Recognition of a PEGA domain-containing protein by a helical minibinder

The target is a PEGA domain-containing protein from Pseudomonadota, possibly a single domain of the full protein, and the binder is an 89-residue minibinder.

Target sequence: MEYVKITFPTNRLVYIDGEQNGCTNEVLRVDAGSHIFELGNLENYRPSSRKVLVQDTTVLEPLEIAFYRKDA

Starting binder sequence: SEEEEEKEVIIRRLRAALRLLRFMREKGYYKKKEGITKFKKKLEAALKDMSPEAREQVKIQISNGGLNSKDNIDDLIEIVEEELKVLEQ

Modelled complex:
């Protein structure tokens, strides 16, 4: 059992491997291994997805995975 | 027709919500806690006619003090603008 925190300036739905799983800026539980992370339908964020190997995390030290606003 | 009249009512409500959001952005009301509660109910009532996906995203934006930053207001403006674009085709 691993822990991730997807960060973004606002609260967005988080999709892990295409399945809705919590929101940004929360500590989320995920199985160890490689996962694809996305934020959903309002496409004002970048990158459009991230594939990240998740391992060696704790609830106190979750893996932080950042997304940013797509305005420039 | 009755369907066209209902569509026009929805468009007018969304335009009113958009004006409210732009006003809040201009005046910086997202920076003050007291303003958030007062406008939240008005905004939710104006946005009830949105698609299910859009309503879910709006709910998430609002539920955690979601009118407290410019980024939250900008996200809401983009949601409403997209809904209007679809309806006004």
């Amino acid at each position: 059992m691993e822990y991730v925190k997807i960060t973004f300036p606002t609260n967005r739905l988080v999709y892990i491997d295409g399945e809705q799983n919590g929101c940004t800026n929360e500590v989320l539980r995920v199985d160890a291994g490689s996962h694809i992370f996305e934020l959903g339908n309002l496409e004002n964020y970048r990158p459009s997805s991230r594939k990240v190997l998740v391992q060696d995390t704790t609830v106190l030290e979750p893996l932080e995975i950042a997304f940013y606003r797509k305005d420039a | 027709s009755e369907e066209e009249e209902e569509k026009e009512v929805i468009i007018r409500r969304l335009r009113a919500a958009l004006r409210l959001l732009r006003f809040m952005r201009e005046k910086g009301y997202y920076k003050k806690k007291e303003g958030i509660t007062k406008f939240k109910k008005k905004l939710e009532a104006a946005l009830k006619d949105m698609s299910p996906e859009a309503r879910e995203q709006v709910k998430i934006q609002i539920s955690n003090g979601g009118l407290n930053s410019k980024d939250n207001i900008d996200d809401l403006i983009e949601i409403v603008e997209e809904e209007l674009k679809v309806l006004e085709q």

The site on the target consists mostly of loops, including F8 to R12, C23, E26, G40 to N44 and R69, with L13 and Y15 supplied by strands. Nothing here is measured in a laboratory: structures and outcomes alike are computed predictions.

At the start, binder helix 3 rests I60 against target N11, L13 and C23, while its Q61 hydrogen-bonds to the target N11 backbone. On binder helix 4, D71, D75 and E78 form salt bridges with target R69. Binder D75 also hydrogen-bonds to target T10 and N44, and joins E78 and I79 in packing against target L42. Each step changes the running best binder and is compared with it.

Step 1. What is modeled here is Q61Y/D71Q/D75Y, and it appears to impair binding. The changes remove acids that pair with target R69 and replace the glutamine bonded to the target N11 backbone. The variant cannot be placed reliably, so lost charge pairing is only a plausible explanation.

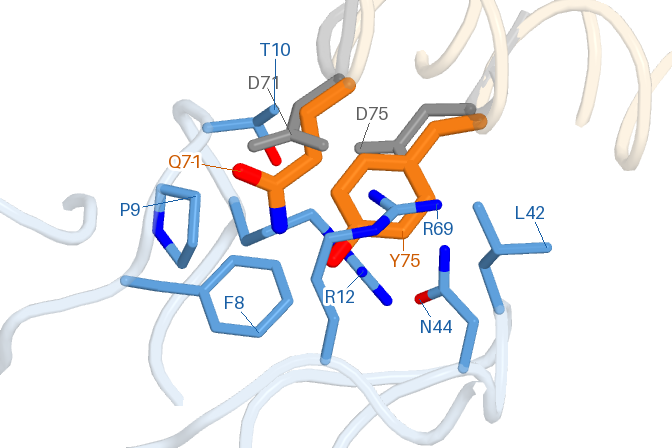
Binder D75Y/D71Q laid onto the earlier pose, with old side chains gray, new ones orange and target residues, including T10, N44 and R69, blue. The close-ups each come from a single predicted structure, whose polar contacts are dashed; only those that persist from model to model count as bonds in the text.

Step 2. With D74Y/D75Y installed, the design is predicted to be an inferior binder. Binder D74 only grazes target R69, whereas D75 holds a salt bridge and hydrogen bonds. No dependable pose emerges, but a bulky, neutral ring seems a poor substitute at position 75.

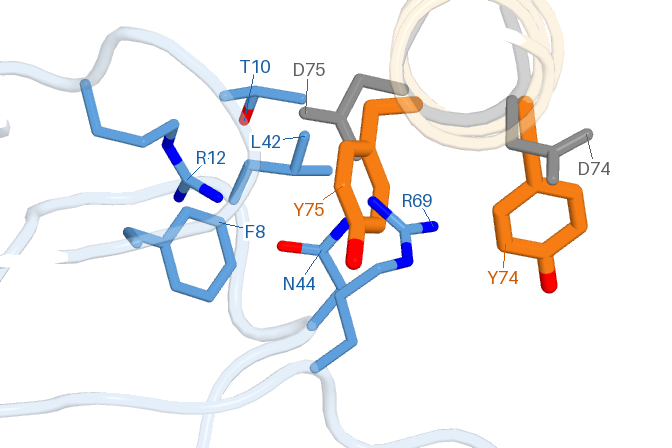
Binder D75Y/D74Y laid onto the earlier pose near target T10, N44 and R69.

Step 3. In the E53Y/Q57R/D75V/I79V variant, the predicted interaction is weakened. Binder E53 and Q57, on helix 3, have only marginal contacts beforehand. Valine cannot reproduce the polar bonds of binder D75, and at 79 it offers target L42 less surface. Either might matter, though the new arrangement is uncertain.

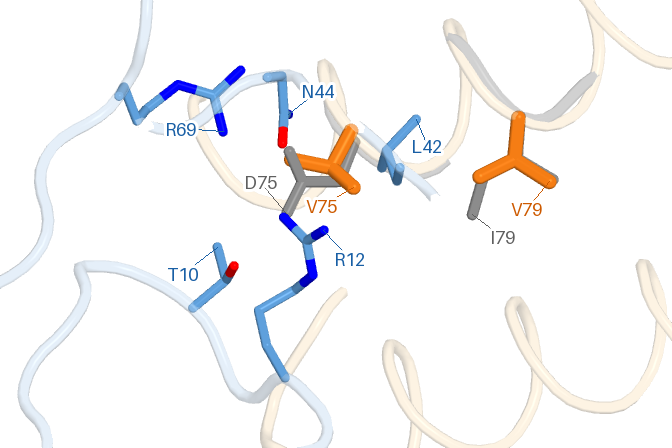
Binder D75V/I79V laid onto the earlier pose near target T10, L42 and R69.

Step 4. Modeling Q57I/N64Y/D71R/D75L suggests impaired binding, and the starting design remains the running best. Binder Q57 and N64 only skim target N11 beforehand. The new contacts are unresolved, but removing the acid at 75 and reversing the charge at 71 could turn attraction to target R69 into repulsion.

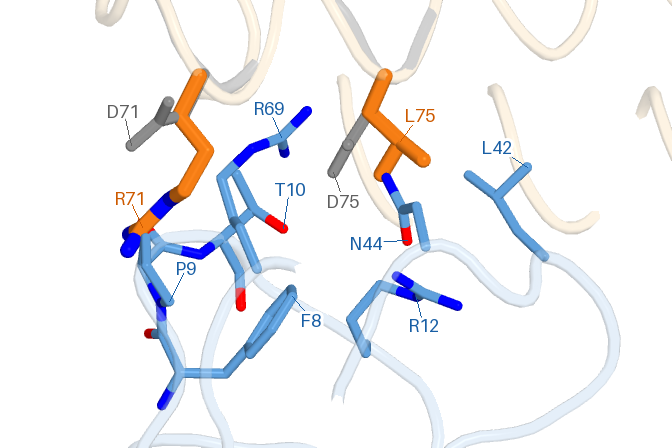
Binder D75L/D71R laid onto the earlier pose near target P9, T10 and R69.

Step 5. With E82Q installed, the design is expected to be a superior binder and becomes the running best. On helix 4, the glutamate has no lasting target contact, while the glutamine brushes target N41 and L42. A neutral amide may sit more comfortably beside this uncharged stretch of loop.

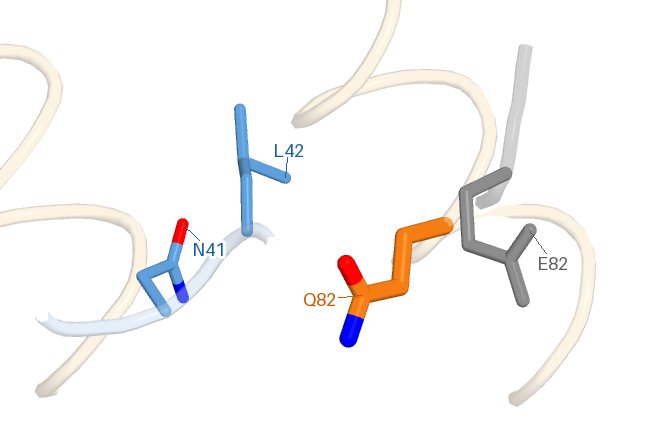
Binder E82Q beside target N41 and L42.

Step 6. In the M24A/S63K/N64G variant, the computed interaction is weakened. None of the replaced residues, on helices 1 and 3, steadily touches the target, and the variant has no reliable pose. Contacts do not explain the result.

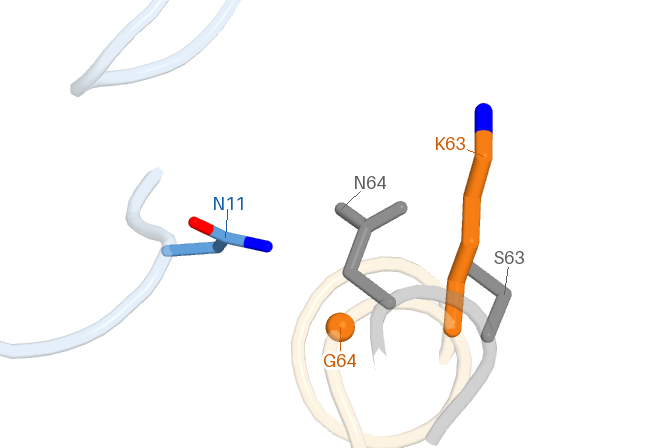
Binder S63K/N64G near target N11.

Step 7. The case modeled is E26K/N64G/V80I, which appears to leave binding about the same and is not kept. Binder positions 26 and 80 stay out of contact, and G64 grazes target N11. Binder E56 loses its contacts with target L13 and Q20, and Q57 its bond to the target N11 backbone, at no evident net cost.

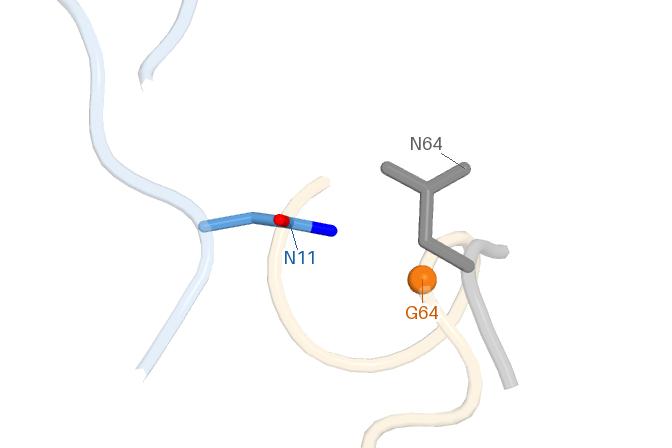
Binder N64G near target N11.

Step 8. With I60L/E78D installed, the design is predicted to bind better, and both changes carry forward. Binder L60 keeps the packing against target L13 and C23 and trades N11 for R12. The shorter binder D78 still meets target L42, now hydrogen-bonding to N44 and pairing with R69. Binder D75 gains a salt bridge to target R12 and leaves target L42, which binder Q82 now leans on. The richer polar network may explain the gain, but neither change is tested alone.

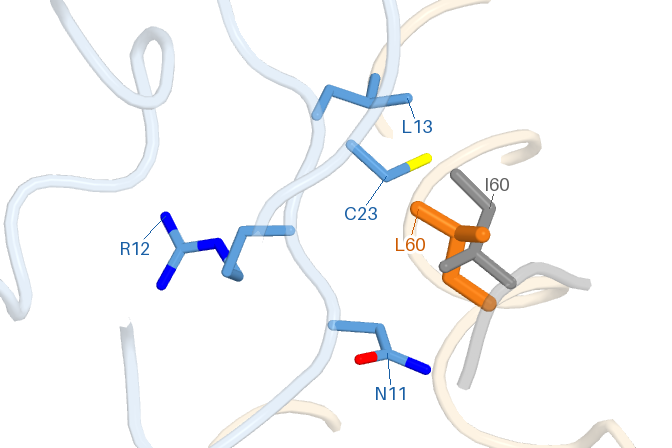
Binder I60L among target N11, R12, L13 and C23.

Step 9. In the Q61W/D71L variant, the predicted interaction is greatly weakened. Beforehand, binder Q61 bonds to the target N11 backbone and D71 pairs with target R69. Leucine cannot form that salt bridge and tryptophan needs more room, but without a trustworthy pose the cause stays open.

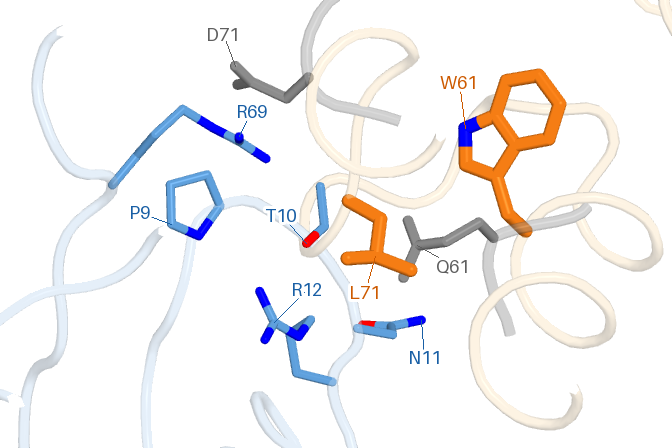
Binder D71L/Q61W laid onto the earlier pose near target P9, N11 and R69.

Step 10. What is modeled next is F39I/D49Y, and it appears to leave binding essentially unaffected. Neither helix 2 position engages the target before or after, although binder D75 loses its salt bridge to target R12. The running best stands.

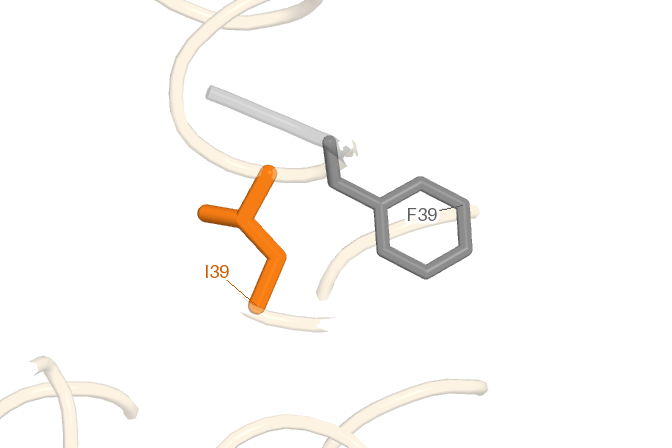
Binder F39I, with no target residue close enough to draw.

Step 11. With Q61W/N72E/I79L installed, the design is expected to be a superior binder and becomes the running best. Binder W61 retains the hydrogen bond to the target N11 backbone and adds packing against R12, as suits an indole with both a donor and a broad face. Binder E72 meets target T10 more fully than asparagine does, and L79 stays against target L42. Added packing may help, though no single change can take the credit.

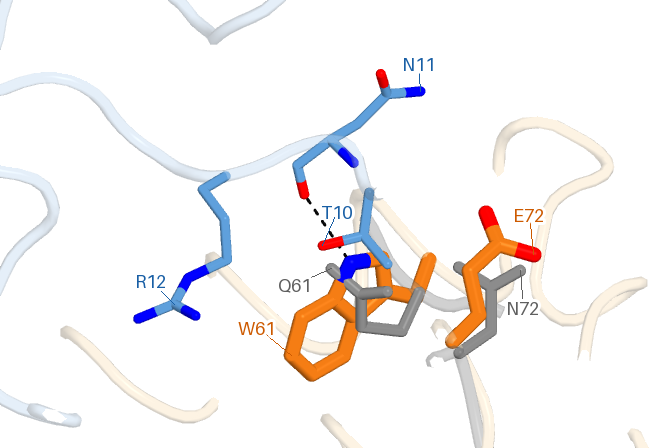
Binder Q61W/N72E beside target T10, N11 and R12.

Step 12. In the K38A/K48P/N64K/D71L variant, the modeled interaction is strengthened, and all four changes are kept. Binder position 64, previously unengaged, now forms a salt bridge with target E26, while the helix 2 changes make no steady contact. Binder D71, whose bridge to target R69 is already absent, gives way to a leucine that only skims target P9, T10 and R69. Binder W61 shifts its packing from target R12 to N11, and binder E56 loosens from target L13 and Q20. The new charge pair is a plausible but unisolated contributor. The pair rejected in step 9 is now present, so its effect evidently depends on context.

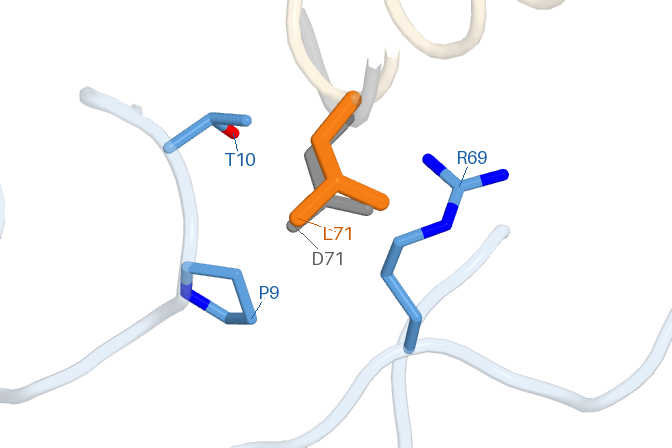
Binder D71L near target P9, T10 and R69.

Step 13. Modeling E56D suggests that binding is about unchanged, and the running best stands. The shorter acid on helix 3 exchanges a glancing contact with target L13 for a hydrogen bond to target Q20. Such a bond may do little more than replace one to water.

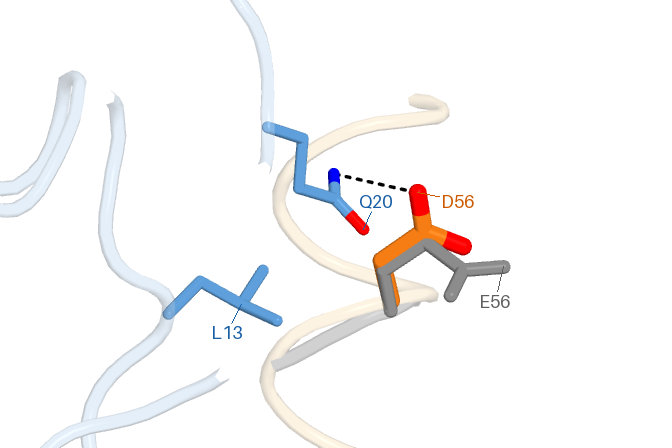
Binder E56D near target L13 and Q20.

Step 14. With E56R/D75A installed, the design is predicted to be a far inferior binder. Binder E56 hardly reaches target L13, but D75 hydrogen-bonds to target T10 and N44 and pairs with R12 and R69. Alanine can do none of this, and no reliable pose results. Together with steps 1 to 4, this implicates the loss of D75, although it is never changed alone.

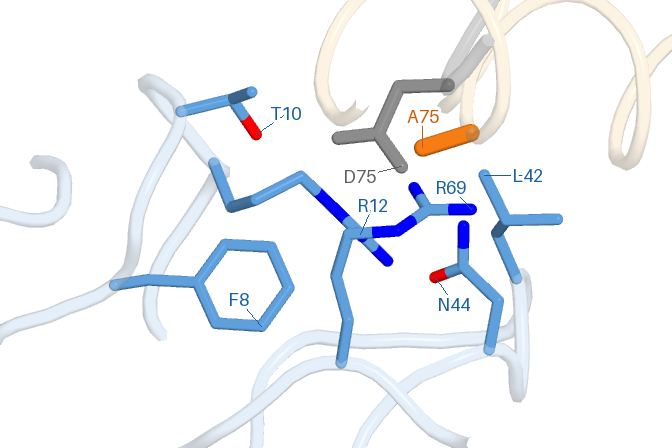
Binder D75A laid onto the earlier pose among target T10, R12, N44 and R69.

Step 15. In the E53F/L60W variant, the computed interaction is greatly weakened. By now binder E53 hydrogen-bonds to target Y15 and N41, including the N41 backbone. Phenylalanine lies against target G40, N41 and L42 but cannot make those bonds. Binder W60 keeps target L13 and C23 while losing N11 and R12. Lost polar bonds, excess bulk or both could be responsible.

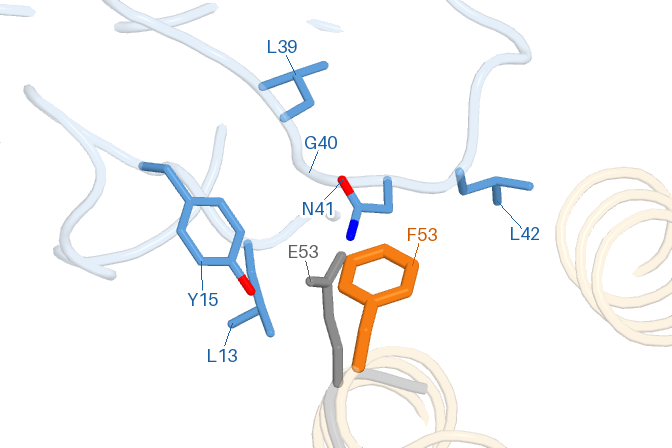
Binder E53F near target Y15, G40, N41 and L42.

Step 16. The case modeled is L20F/E72V, which appears to enhance binding and becomes the running best. Binder V72 packs against target T10 as the glutamate does, and position 20 on helix 1 remains off the interface. The contacts offer no clear explanation, though valine may cover the threonine without the cost of burying a charge.

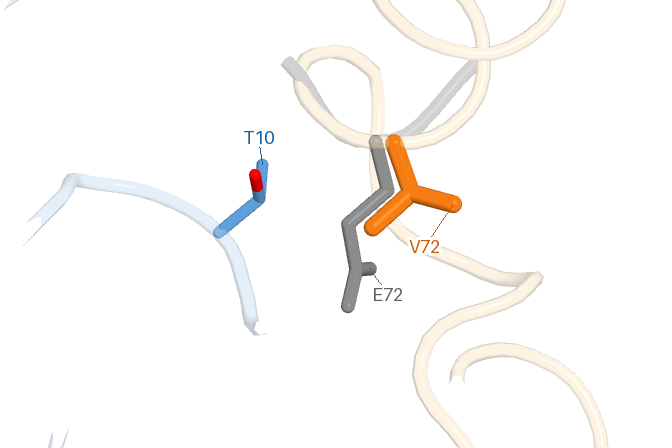
Binder E72V beside target T10.

Step 17. With D74Q/L79F installed, the design is expected to bind far more weakly. Binder position 74 still grazes target R69, and 79 still rests on target L42, so contacts do not account for the drop. The ring may fit poorly, or the lost negative charge may matter.

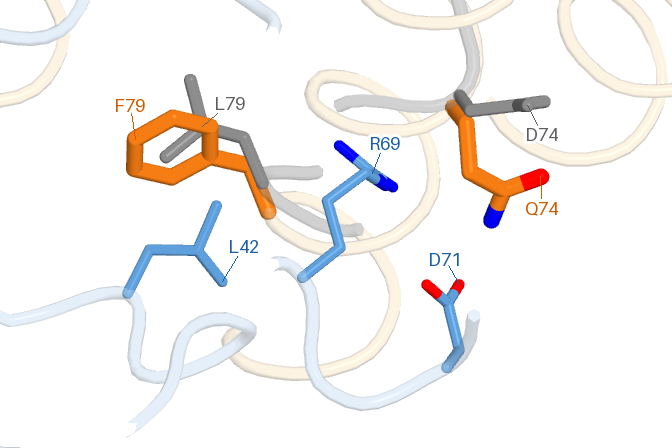
Binder L79F/D74Q with the target's L42, R69 and D71.

Step 18. In the G28R/S69D/D74I variant, the predicted interaction is roughly preserved, and the changes are not kept. Binder loop positions 28 and 69 make no steady contact, and 74 remains marginal. Binder D78 loses its bridge to target R69 but gains packing on target L42, while binder L71 settles against target R69. Tolerance of a neutral residue at 74 points tentatively to F79 as the problem in step 17.

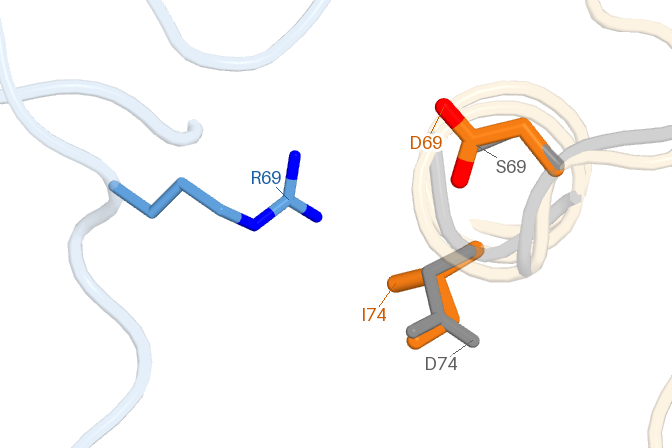
Binder D74I/S69D near target R69.

Step 19. What is modeled here is K41R, and it appears to leave binding much as it is. This helix 2 change conserves charge, and neither side chain holds a contact with the target. The running best stands.

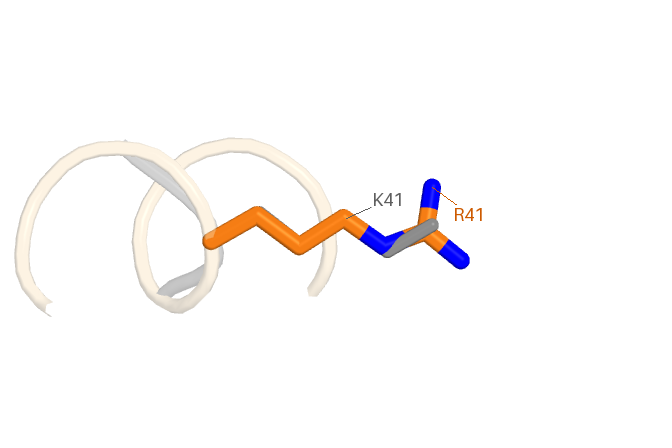
Binder K41R, with no target residue close enough to draw.

The overall best is the design from step 16, which carries L20F/K38A/K48P/I60L/Q61W/N64K/D71L/N72V/E78D/I79L/E82Q. It is predicted to bind far better than the start, with a confidently modeled interface.

Final binder sequence: SEEEEEKEVIIRRLRAALRFLRFMREKGYYKKKEGITAFKKKLEAALPDMSPEAREQVKLWISKGGLNSKLVIDDLIDLVEQELKVLEQ

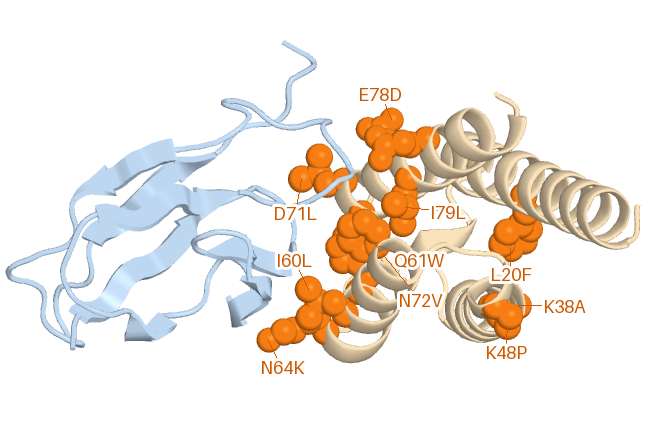
The final complex, with the target pale blue, the binder pale orange and side chains that differ from the start as orange spheres.

On binder helix 4, the predictions favor short acids flanked by moderately sized neutral side chains. Binder D75 bonds to target T10, R12, N44 and R69, supported by binder D78 at target N44 and R69. Around them, valine at 72 covers target T10, leucine at 79 meets target L42, and glutamine at 82 reaches both L42 and the target N41 backbone.

On binder helix 3, they favor glutamate at 53 for target Y15 and N41, glutamine at 57 for the backbone of target N11 and L13, and leucine at 60 for the patch around target L13 and C23. Tryptophan at 61 suits target N11 in this context, and lysine at 64 complements target E26.

The predictions argue most consistently against replacing binder D75. Aromatic bulk at binder positions 53, 60 and 79 also looks best avoided, although that evidence comes only from changes made in combination.